Refining a Minibinder Against a Bacterial Thioesterase

The starting design is an 81-residue minibinder that lays its strands and loops against the strands of a thioesterase from Alphaproteobacteria. All structures here are computed rather than measured, so every effect on binding is a prediction.

Target sequence: MSNRPEPNPKHFYPYMLTMTTRWNDQDIYGHMNNMVYGEMFDTVVNRLLIEHGILDFTTSTHIGLVVASQYQFFEGANYPEELDVGVGIHHLGRTSVGYSFALFRPGKDLAAAQGSYTHVFVERQTHKPTALWPELRQLMREHWLRDGSMPPEP

Starting binder: MTAREILERLVREADENAERGEPNGASVEVDGVEIELFPYDSKPADDPSRKEYVLVADDDDASLKIMTLDEAAEAVEEALR

Modelled complex:
Amino acid sequence: MSNRPEPNPKHFYPYMLTMTTRWNDQDIYGHMNNMVYGEMFDTVVNRLLIEHGILDFTTSTHIGLVVASQYQFFEGANYPEELDVGVGIHHLGRTSVGYSFALFRPGKDLAAAQGSYTHVFVERQTHKPTALWPELRQLMREHWLRDGSMPPEP
Amino acid sequence: MTAREILERLVREADENAERGEPNGASVEVDGVEIELFPYDSKPADDPSRKEYVLVADDDDASLKIMTLDEAAEAVEEALR
Repeated sequence: MSNRPEPNPKHFYPYMLTMTTRWNDQDIYGHMNNMVYGEMFDTVVNRLLIEHGILDFTTSTHIGLVVASQYQFFEGANYPEELDVGVGIHHLGRTSVGYSFALFRPGKDLAAAQGSYTHVFVERQTHKPTALWPELRQLMREHWLRDGSMPPEP
Repeated sequence: MTAREILERLVREADENAERGEPNGASVEVDGVEIELFPYDSKPADDPSRKEYVLVADDDDASLKIMTLDEAAEAVEEALR
């Protein structure tokens, strides 16, 4: 029988951002709201795409839509911690990219929260799915999750 | 294979992937048509009818659609015609 995933180590994630926490994102007990972690994960994914020219909000004709996601929460973070938020790719389909992500508290090697979600790439105007193009596939292969798995051949 | 058999295989594989924390869906190629199916969680966690899917096939309509299992079976039949 499968169990919940264990927290992943930081070195799994080839792309990383440091993000600030905000006082108003905490619940009444002083722990970060889990929905805020989801927003941080989405930020690191989109930053990867934008930084490498896959997505440009003014010119791109294709965008990624999230069709499936899962999250695990292991411990709470507290304001005013800065969190390291990482992403790596674990899946490439015809139209889809699977992302793994995690966030880490200062001085911690294991994730405080982690998860994955899947983009289906679509034409912006019609939302018709489209095959992943070569530049996108290459970027994803270059940022494969460092968990011992191998990216598919081009 | 019938459309229903193809769908049942895709659902099983997609569910297995999701159990591992990898909601990548599943895919198969039949007669040159690639069919992808993704689980979709749009309903409250305690709803027993919660199993809905997004189906992607080569000859689909202009947008992604969230489907029940029965709707997905019909869509697979159309994609294979």

Binder Phe38 and Leu64 cover a largely nonpolar target patch that includes Val67, Val120, Val122 and Pro129. Backbone groups of binder Ala18, Gly21 and Pro23 hydrogen-bond to target Gln70, Ser116 and Thr118, respectively. Binder Glu36 bonds to target Thr95, while binder Glu34 and Asp58 form salt bridges with target Arg94.

Step 1 tries E34W/D58I, which is predicted to bind worse than the start. Both acidic partners of target Arg94 become hydrophobic, and no reliable binding pose emerges. Leaving the arginine's charge unpaired is a likely cause. The start remains the running best.

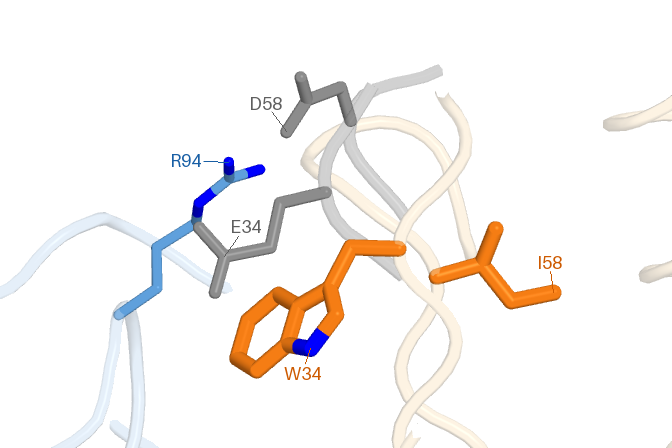
E34W/D58I beside target Arg94, with old side chains in gray, new ones in orange and target residues in blue. Each close-up shows one of several predicted models, with close polar atoms joined by dashes; some don't hold up in repeat predictions, and the text doesn't count them.

Step 2 makes N24P/A62R, and the modeled hold on the target is far firmer. Binder Asn24 contacted target His90 and His91; the proline instead rests on target Ala68, Ser69 and Gln70, with a backbone bond to Thr118. The loop has effectively slipped by one residue: binder Pro23 moves to target His90, and binder Gly21 and Glu22 take over the bonds to target Gln70 and Ser116. Proline restricts the backbone and may stabilize this arrangement. Binder position 62 stays peripheral, though its contribution cannot be separated. Both changes are kept.

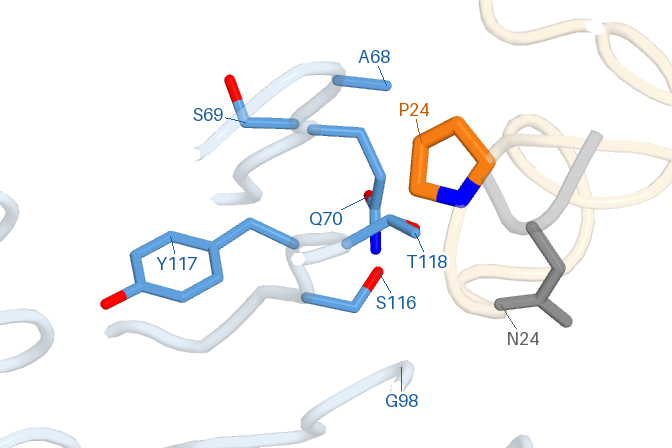
N24P with target Ala68, Ser69, Gln70 and Thr118.

In step 3, modeling P24N/E36H/S49A/D60G suggests much poorer binding. The binder gives up Pro24 and also Glu36, now hydrogen-bonded to target Thr95 and Ser96, and cannot be placed with confidence. These losses probably matter more than those of binder Ser49 and Asp60, which had no lasting contacts. The variant is dropped.

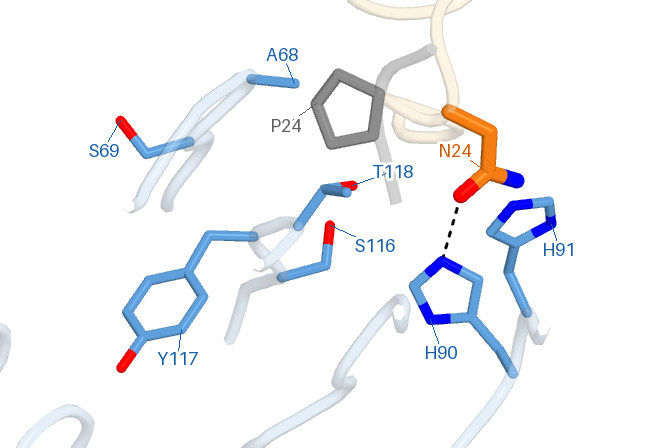
P24N with target Ala68, Ser69, His90 and Thr118.

Step 4, I6L/P24N/A57D/E74A, greatly weakens predicted binding and is also dropped, with no dependable pose. Binder Ile6 and Glu74 had no steady target partners, and Ala57 only grazed target Arg94. Removing Pro24 is common to both setbacks, which supports its importance without proving it.

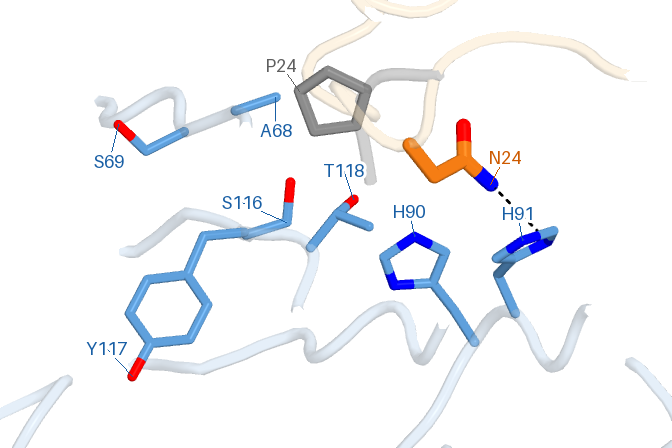
P24N with target Ala68, His91, Ser116 and Tyr117.

Versus the running best, P23A/P39V/D61N/S63P in step 5 is expected to bind better. Binder Pro23 lay against target His90 and His91, whereas the smaller Ala23 settles on target Ala68, Ser69 and Tyr117 and makes a backbone bond to Ser116. Alanine has the amide hydrogen that proline lacks, which may help here. Binder Pro63 keeps the contact with target His127 but loses serine's bond to target Thr126, while binder positions 39 and 61 remain marginal. All four changes carry forward and share the credit.

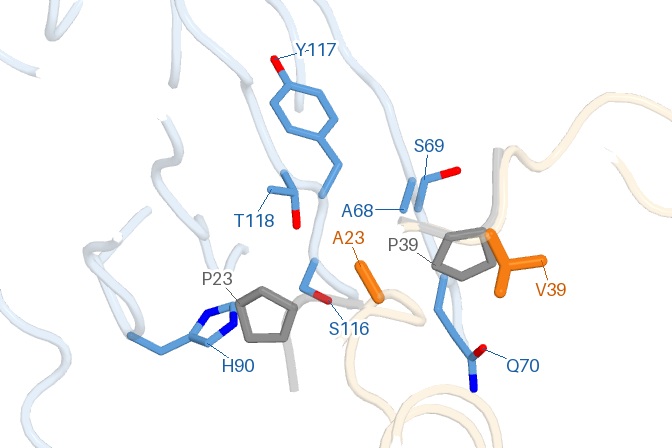
P23A/P39V with target Ala68, Ser69, Ser116 and Tyr117.

With D60G/A75E in step 6, the computed hold is about as firm as before. Binder Asp60 only brushed the target, and neither Gly60 nor position 75 makes a steady contact, so little appears to be at stake. The running best stands.

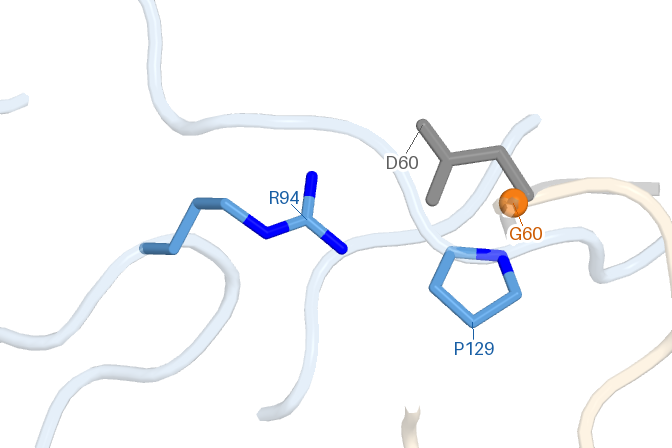
D60G with target Arg94 and Pro129.

Modeling D60G/L64S in step 7 suggests far poorer binding, and the pair is discarded. Binder Leu64 sat against target Leu65, Val120 and Val122, its backbone bonded to that of target His127; the variant has no convincing pose. Since D60G was tolerated in step 6, the likely cause is serine, too small and polar to cover this hydrophobic patch.

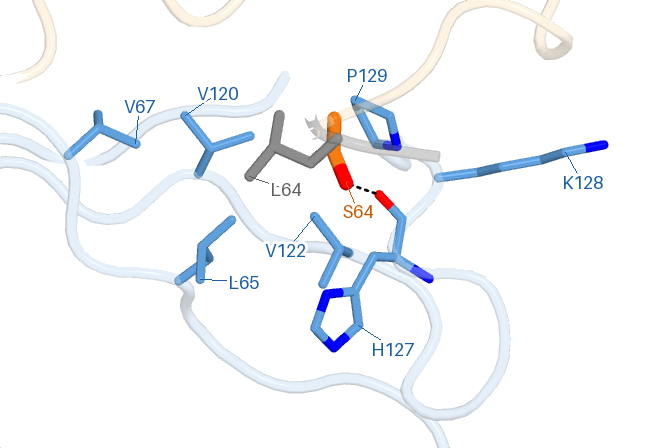
L64S with target Leu65, Val120, Val122 and His127.

Step 8, A57Q/N61D, strengthens predicted binding and becomes the running best. Before and after, binder positions 57 and 61 merely skim target Arg94 and Lys128, respectively. Elsewhere, binder Ser42 gains a hydrogen bond to the backbone of target Ser69. That bond, or a negative charge restored near the lysine, may help, but the local contacts do not explain the gain.

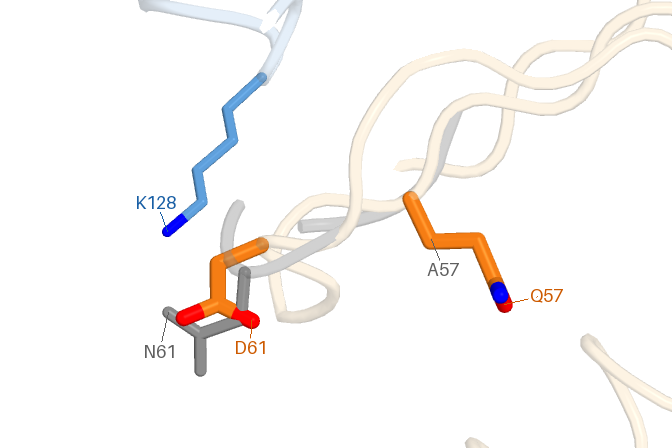
A57Q/N61D with target Lys128.

Versus the running best, G21L/L64S in step 9 is predicted to bind far worse and is set aside. No trustworthy pose remains. The binder again loses the hydrophobic cover of Leu64, and leucine may crowd the space where binder Gly21 passed close to target Gln70 and Ser116. L64S alone could account for the result.

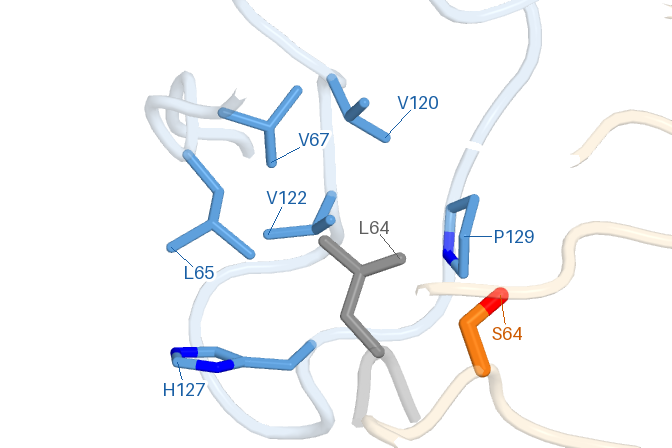
L64S with target Leu65, Val120, Val122 and Pro129.

Step 10 makes N17R/A23P/V39P/P63S, whose modeled hold is far looser, with no settled pose. Proline may disturb the backbone bond from binder Ala23 to target Ser116. Yet binder Pro23, Pro39 and Ser63 coexisted in earlier docked designs, so N17R may contribute, although Asn17 had no steady contact. None is kept.

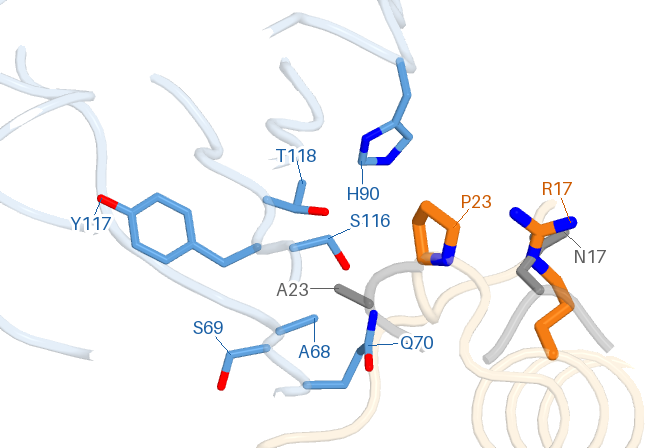
A23P/N17R with target Ala68, Ser69, Ser116 and Tyr117.

In step 11, modeling V11A/P63S points to much poorer binding and gives no reliable placement, so the running best stays. Binder Pro63 leaned on target His127 and may stiffen the loop carrying Leu64. Binder Val11 had no regular target contact, but shrinking it could loosen the binder's own fold. Either change could be responsible.

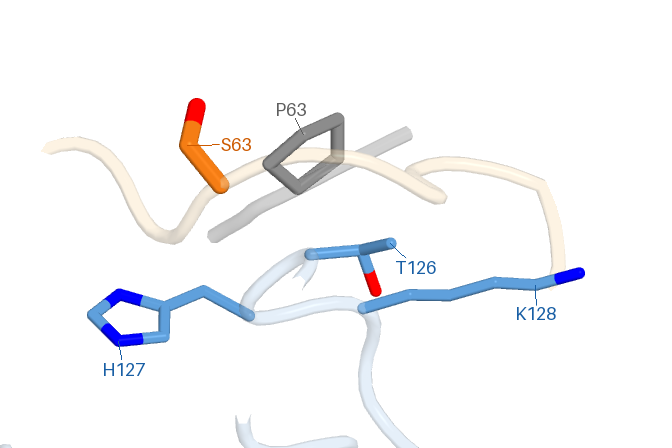
P63S with target Thr126, His127 and Lys128.

Step 12, V39W/Y40W, sharply weakens predicted binding and is rejected. Binder Trp40 lies on target Val67 as the tyrosine did, and Trp39 stays marginal. Farther off, binder Pro63 gains contact with target Lys128 while binder Glu22 leaves target His90. The added bulk may shift the binder, though these differences hardly explain so large a drop.

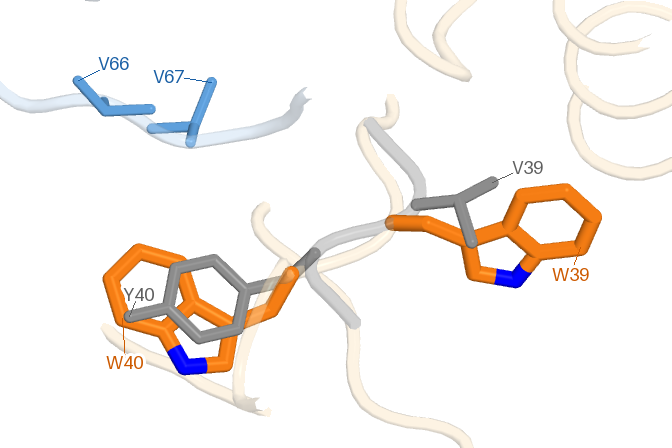
V39W/Y40W with target Val66 and Val67.

Versus the running best, A23L/E34M/Y40M/P63S in step 13 is expected to bind far worse, lacks a credible pose and is not kept. Leucine may be too large for the place of binder Ala23 against target Ala68 and Tyr117. However, the binder also loses the rings resting on target Val67 and His127, and an acid near target Arg94, so the cause is uncertain.

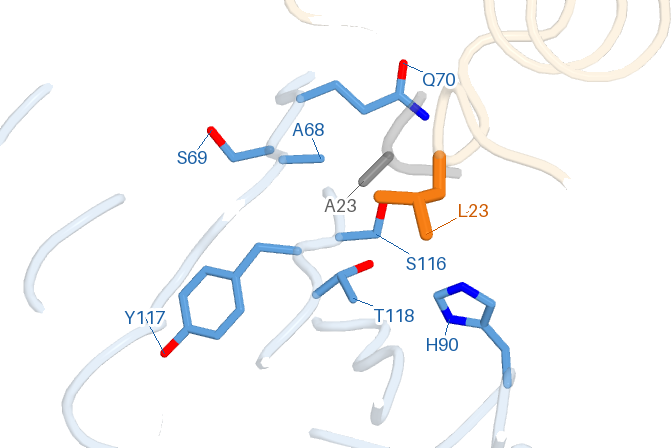
A23L with target Ala68, Ser69, Ser116 and Tyr117.

With G21L/E34T in step 14, the computed hold is much looser and the pose uncertain, so the running best is unchanged. Binder Glu34 by now only grazes target Arg94, which puts more suspicion on the loss of binder Gly21. Glycine permits tight turns and needs little room beside target Pro5, Gln70 and Gln72.

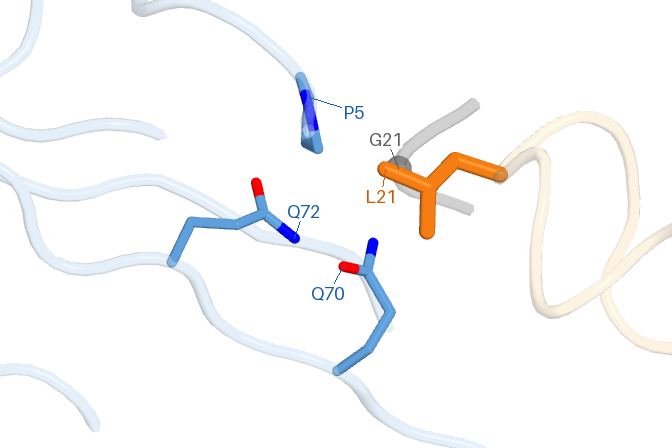
G21L with target Pro5, Gln70 and Gln72.

Modeling R20E/R62K in step 15 suggests far poorer binding, and both changes are discarded. The charge reversal at binder position 20 removes a faint contact with target Pro5, while binder Lys62 skims target Lys128 and Pro129 as arginine did. Binder Glu22 again parts from target His90, but the contacts leave the size of the loss unexplained.

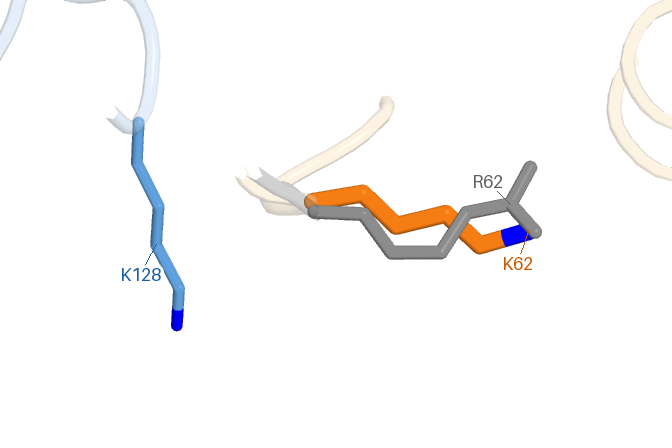
R62K with target Lys128.

Step 16, F38M/V39L, greatly weakens predicted binding, leaves no dependable pose and is dropped. The ring of binder Phe38 spanned target Val67, Thr118 and Val120, a surface that flexible methionine probably fills less well. Binder Val39 made only light contact, though enlarging it may also cost something.

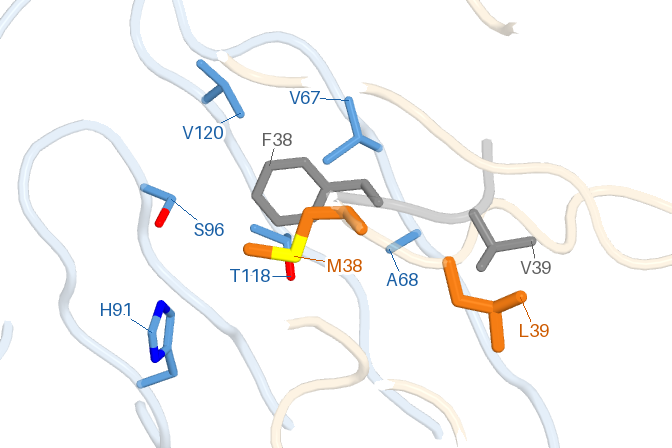
F38M/V39L with target Val67, Ala68, Thr118 and Val120.

Versus the running best, S42T/R62Y in step 17 is predicted to bind far worse. Binder Thr42 loses serine's hydrogen bond to the backbone of target Ser69, and binder Ala23 loses contact with that same residue. Threonine's extra methyl group may hinder the bond, although binder Tyr62, still peripheral, cannot be ruled out.

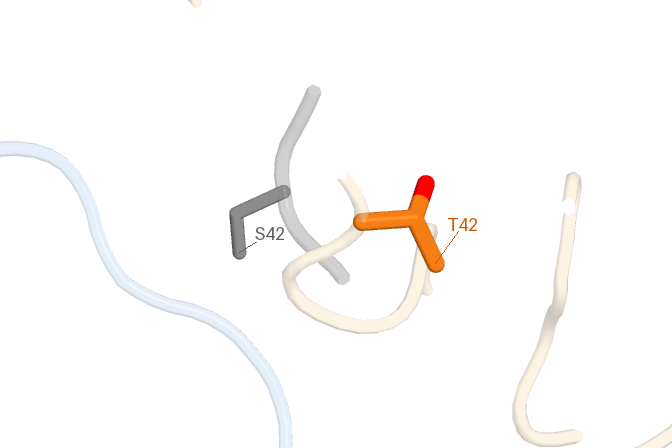
S42T, with the old binder laid onto the new pose and no target residue near enough to draw.

The design from step 8 is the overall best. It carries P23A/N24P/P39V/A57Q/A62R/S63P, has a confidently modeled interface and is predicted to bind far better than the start.

Final binder: MTAREILERLVREADENAERGEAPGASVEVDGVEIELFVYDSKPADDPSRKEYVLVQDDDDRPLKIMTLDEAAEAVEEALR

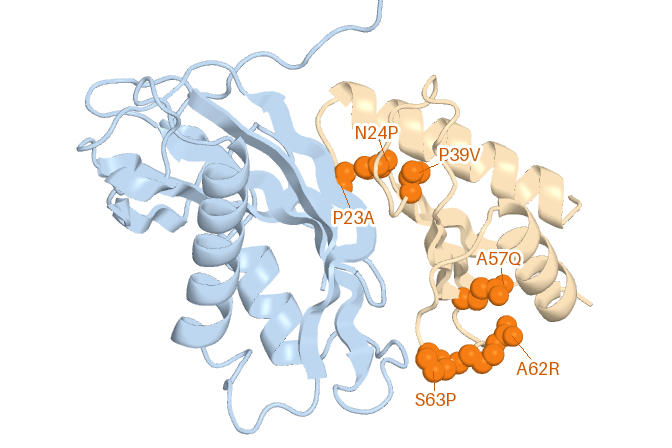
The final complex, with the target in pale blue, the binder in pale orange and side chains that differ from the start as orange spheres.

For this target, the predictions favor a hydrophobic center: aromatic Phe38 and aliphatic Leu64 on the binder, supported by Tyr40, Val54 and Val56, covering target Val67, Val120, Val122 and Pro129. They also favor a compact binder loop with Gly21, Ala23 and Pro24, offering backbone bonds to target Gln70 and Ser116. Around these, the best model places binder Ser42 by target Ser69, binder Pro63 on target His127, and binder acids at positions 36 and 58 facing target Arg94 to Ser96.

The predictions disfavor a small polar residue at binder position 64, extra bulk at 21, 23, 39, 40 or 42, loss of the rings at 24, 38 or 63, and removal of both acids beside target Arg94. Because every step combines changes, each single-position preference remains an inference.